# Substitutions in a nanobody against a PadR family regulator

The target was a PadR family transcriptional regulator from Schleiferilactobacillus harbinensis.

Target sequence: MGMQISAELLDGIVLAVVQQADTYGYALTQQIQETIDISPSTLYPVLRRLKAQGALSTYDKPFGGRNRRYYQLTPLGAQILRDTEKNWRTHKAQIDYFLTKLEPKEGAQ

Starting nanobody, numbered sequentially along the chain: EVQLVESGGGVVQPGGSLRLSCVASRITVSDNWMAWYRQTPGNQRDWLATISVDGSKYYADSVKGRFTVSRDNAKNTVYLQMNSLRPEDTALYYCRDGPNGYWGQGTLVTVSS

All structures and outcomes here came from comparing computer predictions, and none was measured.

## W33N/Y59T

The first mutant, W33N/Y59T, replaced Trp33 in CDR1, which lay against the target's Gly54, Ser57 and Thr74, and Tyr59 in CDR2, which grazed target Gln79. The substitutions were predicted to reduce affinity sharply. No reliable pose emerged, perhaps because asparagine could not cover the surface that tryptophan's broad ring had. The starting design remained the current lead.

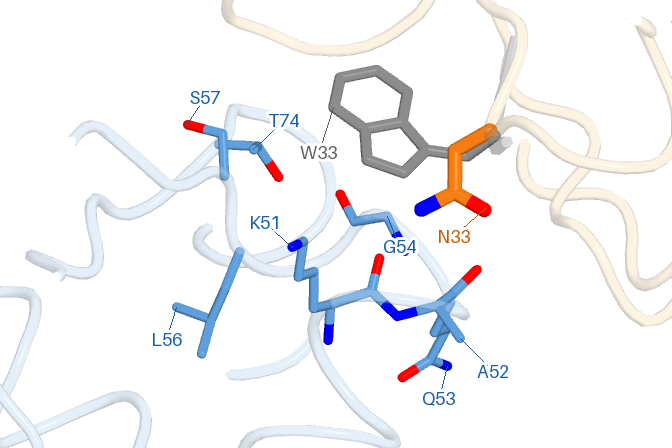
W33N overlaid on the starting pose, with the old side chain gray, the new one orange and target residues, including Gly54, Ser57 and Thr74, blue. The close-ups each come from a single predicted structure, whose polar contacts are dashed; the text counts only contacts that most of the models share.

## T50F/S52Y

T50F/S52Y altered CDR2, where Thr50 rested on target Leu76 and Ser52 touched target Gln53 and hydrogen-bonded to its backbone. The mutant gave a large predicted loss of affinity. Its placement was uncertain, and two aromatic rings may have overfilled spaces suited to small residues.

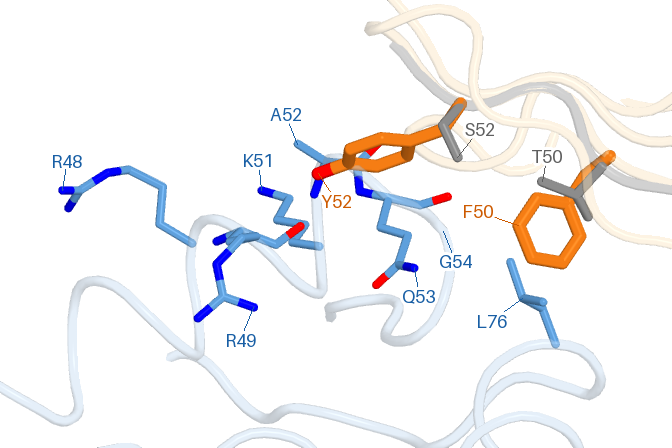
T50F/S52Y overlaid on the lead's pose, near target Gln53 and Leu76.

## S52T/V53T

S52T/V53T changed Ser52, the partner of target Gln53, and Val53, which contacted target Ala52 and shared a backbone-to-backbone hydrogen bond with it. Against the current lead, its predicted binding was far worse, with no dependable pose. Even conservative substitutions can matter: threonine added a possibly crowding methyl at 52 and changed the nonpolar shape at 53.

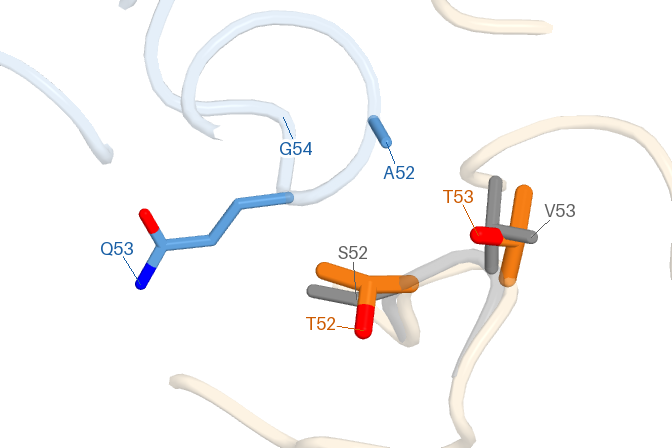
S52T/V53T overlaid on the lead's pose, beside target Ala52, Gln53 and Gly54.

## V53F/Y58E

V53F/Y58E replaced Val53, next to target Ala52, and CDR2's Tyr58, which hydrogen-bonded to target Gln53 and leaned on both it and Leu76. The pair was expected to weaken binding greatly. The complex was unresolved, but phenylalanine may have fitted valine's space poorly, and charged glutamate was an unlikely partner for leucine.

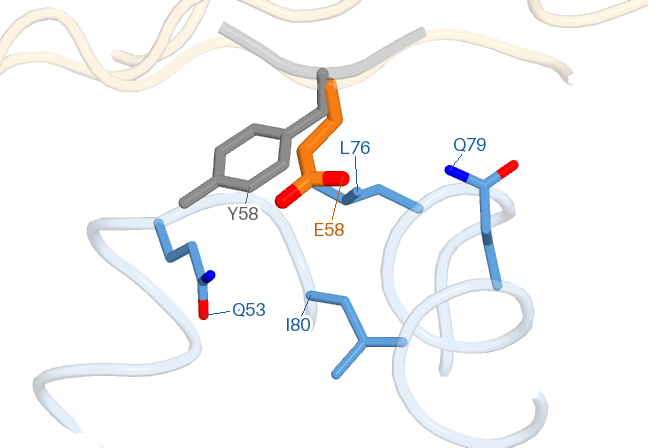
Y58E overlaid on the lead's pose, near target Gln53 and Leu76.

## Y59R/P99N

Y59R/P99N changed Tyr59, which grazed target Gln79, and Pro99 in CDR3, which brushed target Thr58. The result was a predicted affinity gain, and this mutant became the current lead.

Arg59 hydrogen-bonded through its backbone to Gln79, while Asn99 lightly touched the target's Lys51 and Thr58. Any residue has that backbone, so the bond may have reflected a small shift in fit more than arginine's charge. Neither substitution was tested alone.

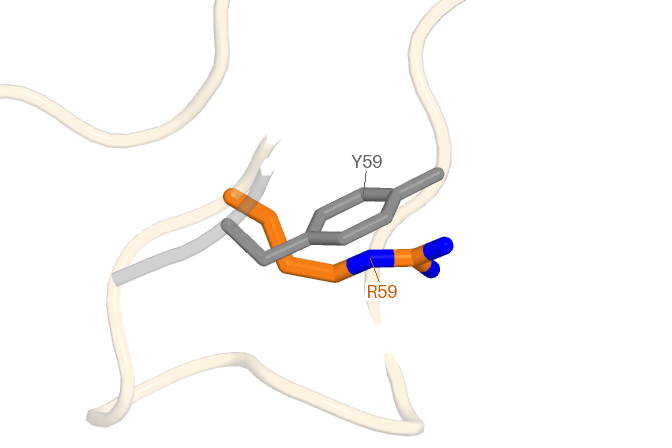
Y59R in close-up, with no target residue near enough to draw.

## S52W/N99Y

S52W/N99Y replaced Ser52, bonded to the backbone of target Gln53, and Asn99, in faint contact with target Lys51 and Thr58. Compared with the new lead, binding was predicted to be much poorer. No trustworthy pose resulted. Tryptophan lacks serine's hydroxyl and probably needed too much room, though Tyr99 may also have contributed.

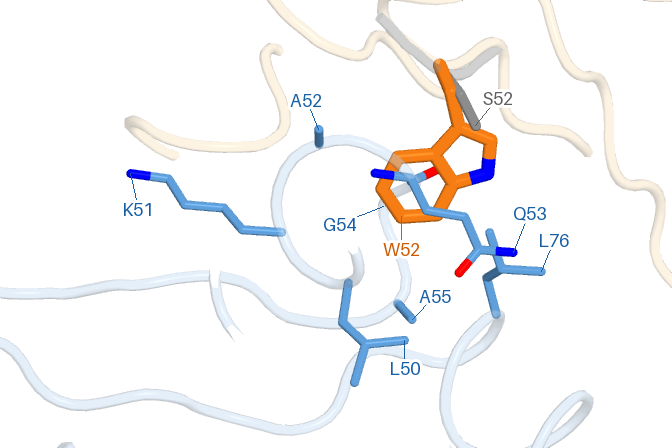
S52W overlaid on the lead's pose, near target Ala52, Gln53 and Gly54.

## S52H/Y58I

S52H/Y58I changed both nanobody residues that hydrogen-bonded to target Gln53, with Tyr58 also covering target Leu76. The substitutions were computed to lower affinity steeply, leaving the binding position unclear. Histidine can form hydrogen bonds but was perhaps too large, while isoleucine kept nonpolar character without tyrosine's ring or hydroxyl.

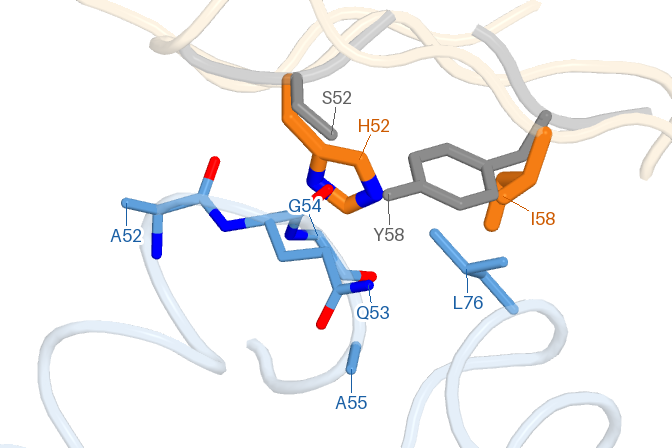
S52H/Y58I overlaid on the lead's pose, near target Gln53 and Leu76.

## T50I/G98T

T50I/G98T replaced Thr50, against target Leu76, and Gly98 in CDR3, which skimmed target Ser57. A large predicted loss of affinity followed, with no settled pose. Isoleucine would seem a natural partner for leucine, but its extra bulk may not have fitted. Alternatively, CDR3 may have needed glycine's small size or backbone freedom.

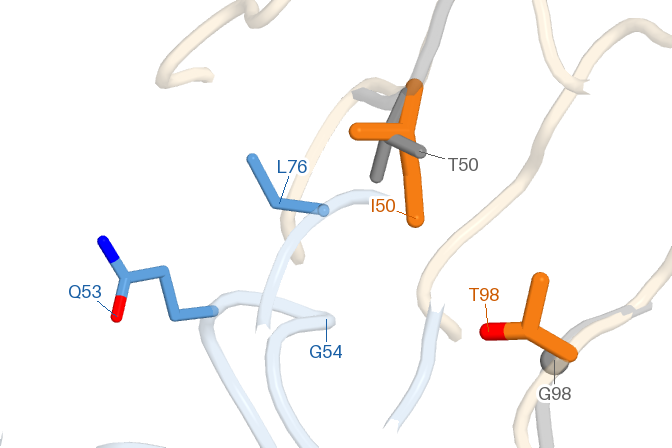
T50I/G98T overlaid on the lead's pose, near target Gln53, Gly54 and Leu76.

## W33L/R59S

In the current lead, Trp33 lay on the target's Gly54 and Thr74 and hydrogen-bonded to the backbone of its Leu56, while Arg59's backbone bonded to target Gln79. W33L/R59S replaced both, and its modelled binding was judged far worse. It could not be placed reliably. Leucine lacks tryptophan's flat face and ring NH, which suggested that hydrophobicity alone was insufficient, although Ser59 could have shared the blame.

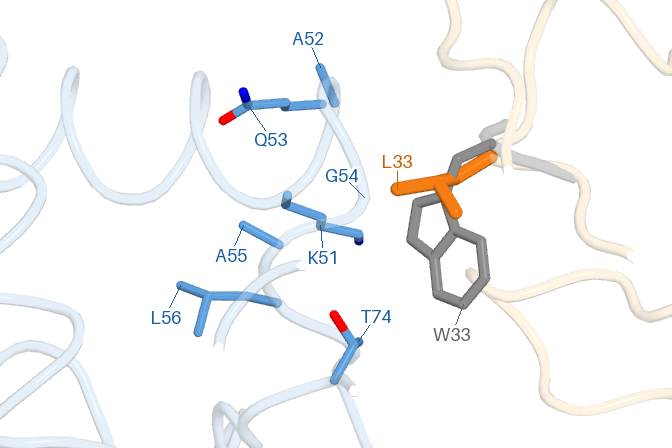
W33L overlaid on the lead's pose, near target Gly54, Leu56 and Thr74.

## T50Y/Y58E

T50Y/Y58E altered two nanobody residues resting on target Leu76, with Tyr58 also bonded to target Gln53. The pair was predicted to reduce affinity greatly, and no credible pose was found. Added bulk at 50 and a charge in place of the ring at 58 could each have spoiled the fit around the leucine.

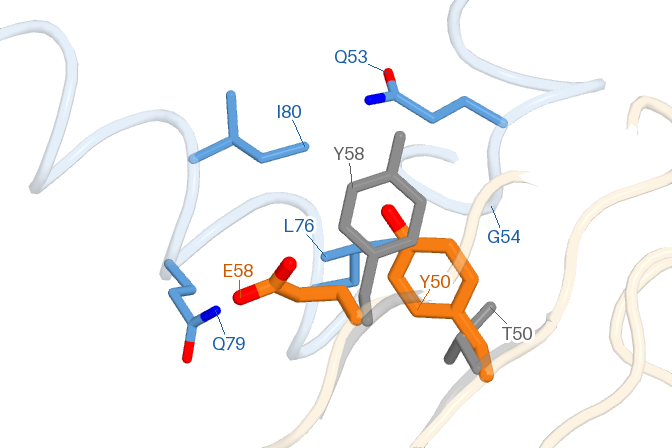
T50Y/Y58E overlaid on the lead's pose, near target Gln53 and Leu76.

## N32G/K57T

N32G/K57T changed Asn32 in CDR1 and Lys57 in CDR2, neither of which touched the target consistently. The mutant brought a predicted gain in affinity and became the current lead, keeping Y59R/P99N.

Gly32 and Thr57 made no lasting contacts either, so contacts did not explain the result. They adjoined the nanobody's Trp33 and Tyr58, and either might have helped its neighbor settle against the target.

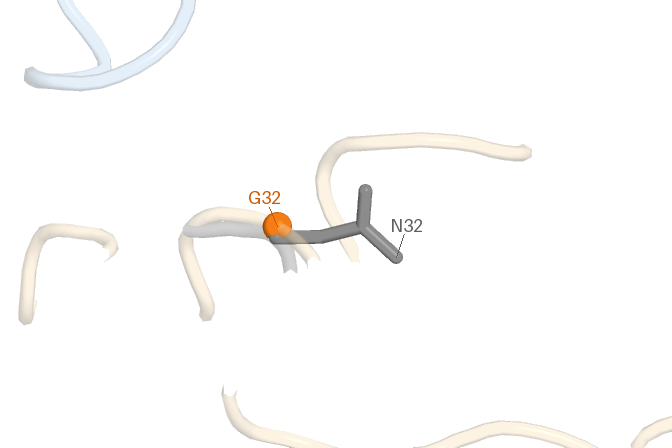
N32G in close-up, with no target residue within drawing range.

## S52E/G98N

S52E/G98N replaced Ser52, bonded to target Gln53, and Gly98, just touching target Ser57. Set against the updated lead, its predicted binding was far weaker, and its pose was undetermined. Both residues grew, and glutamate's carboxylate would normally be unable to donate a hydrogen bond to a backbone carbonyl as serine's hydroxyl can.

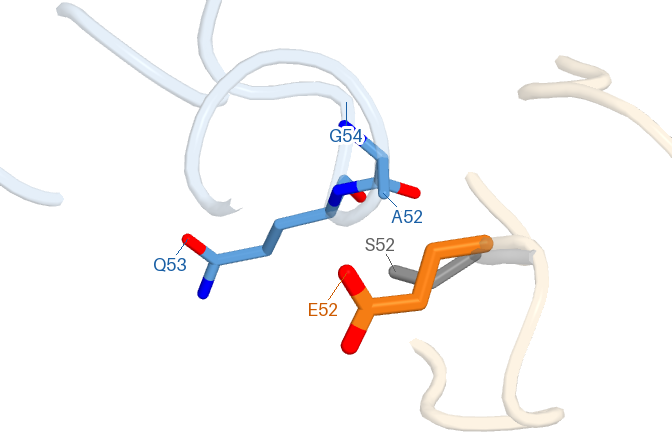
S52E overlaid on the lead's pose, beside target Ala52, Gln53 and Gly54.

## W33T/G98W

W33T/G98W changed Trp33, which engaged the target's Gly54, Leu56 and Thr74, and Gly98, which skimmed target Ser57. The substitutions were expected to cut affinity severely. No convincing complex formed, so a tryptophan in CDR3 apparently could not stand in for the one removed from CDR1, and may itself have crowded the interface.

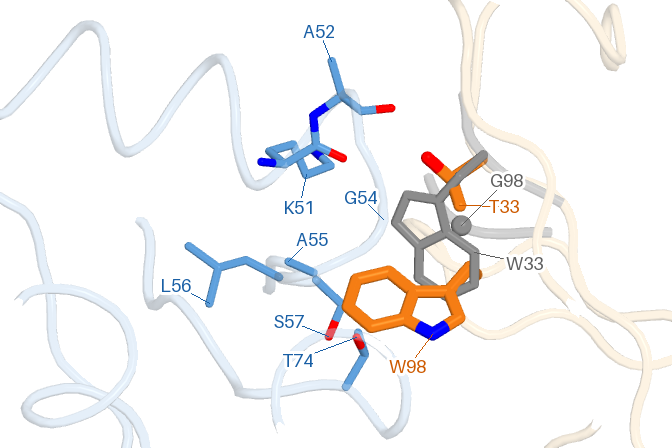
W33T/G98W overlaid on the lead's pose, near target Gly54, Leu56, Ser57 and Thr74.

## S52R/Y58N

S52R/Y58N replaced the nanobody's two hydrogen-bond partners for target Gln53, including the ring over target Leu76. The computed outcome was a large affinity loss, without a reliable pose. Arginine fared like glutamate at 52, hinting that size mattered more than the sign of the charge, while asparagine probably lacked tyrosine's reach.

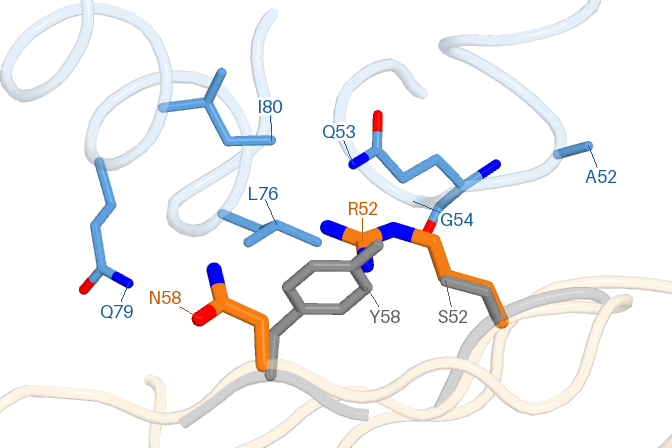
S52R/Y58N overlaid on the lead's pose, near target Gln53 and Leu76.

## G98R/N99S

G98R/N99S altered CDR3, where Gly98 brushed target Ser57 and Asn99 now brushed only target Lys51. Relative to the current lead, predicted binding was much worse, and the pose was uncertain. Losing such faint contacts hardly explained this. Every mutant with a side chain at 98 had fared badly, suggesting limited room or a need for flexibility.

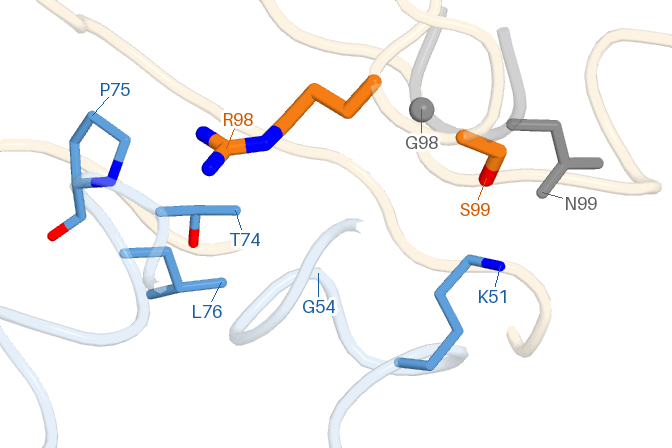
G98R/N99S overlaid on the lead's pose, near target Lys51, Thr74 and Pro75.

## Y58N/N100Y

Y58N/N100Y replaced Tyr58, against target Gln53 and Leu76, and CDR3's Asn100, which had no consistent target contact. The pair was predicted to reduce affinity drastically and gave no dependable pose. Losing the ring at 58 was the likelier cause, although an effect of Tyr100 on the loop could not be excluded.

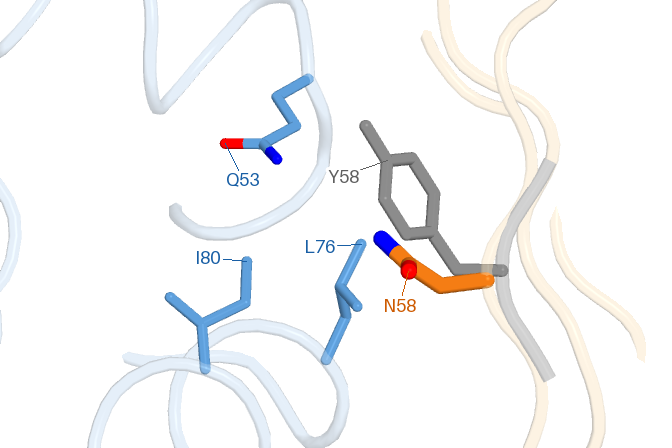
Y58N overlaid on the lead's pose, near target Gln53, Leu76 and Ile80.

## The resulting design

The best design carried N32G/K57T/Y59R/P99N. It was predicted to bind far better than the starting nanobody, with a confidently modelled interface.

Final sequence: EVQLVESGGGVVQPGGSLRLSCVASRITVSDGWMAWYRQTPGNQRDWLATISVDGSTYRADSVKGRFTVSRDNAKNTVYLQMNSLRPEDTALYYCRDGNNGYWGQGTLVTVSS

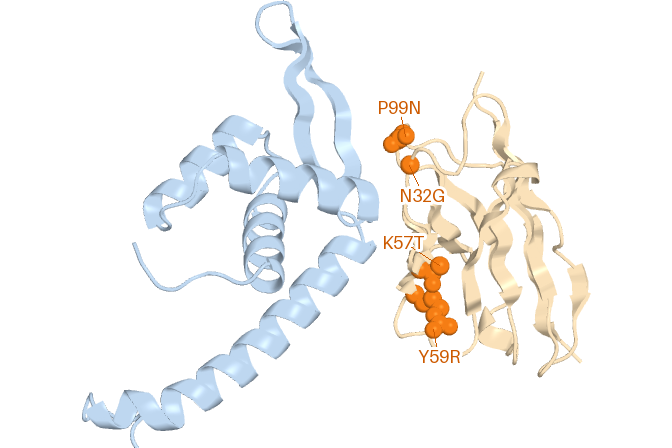
The whole final complex, with the target pale blue, the nanobody pale orange and side chains that differ from the start as orange spheres.

## What this target wants from a binder

The predictions favored aromatic residues around a close-fitting CDR2. The nanobody's Trp33 supplied a broad ring over the target's Gly54 and Thr74 and a hydrogen bond to the Leu56 backbone. On the target helix bearing Pro75, Leu76 and Gln79, framework Trp47 covered all three and Tyr37 met Pro75, though neither framework residue was varied. Nanobody Tyr58 linked that helix to target Gln53, combining a ring for packing with a hydroxyl for hydrogen bonding.

Elsewhere in the nanobody, the models preferred compact residues: Thr50 against target Leu76, Ser52 bonded to the backbone of target Gln53, nonpolar Val53 against target Ala52, and glycine at 98. They argued against enlarging 50, 52 or 98, replacing Val53, or removing the rings at 33 and 58. Because every mutant carried two substitutions, these preferences were inferred from recurring patterns.

The predicted gains came from the margins, with Arg59/Asn99 and Gly32/Thr57 each added as a pair. Overall, the predictions favored keeping the central contacts intact and varying the residues beside them.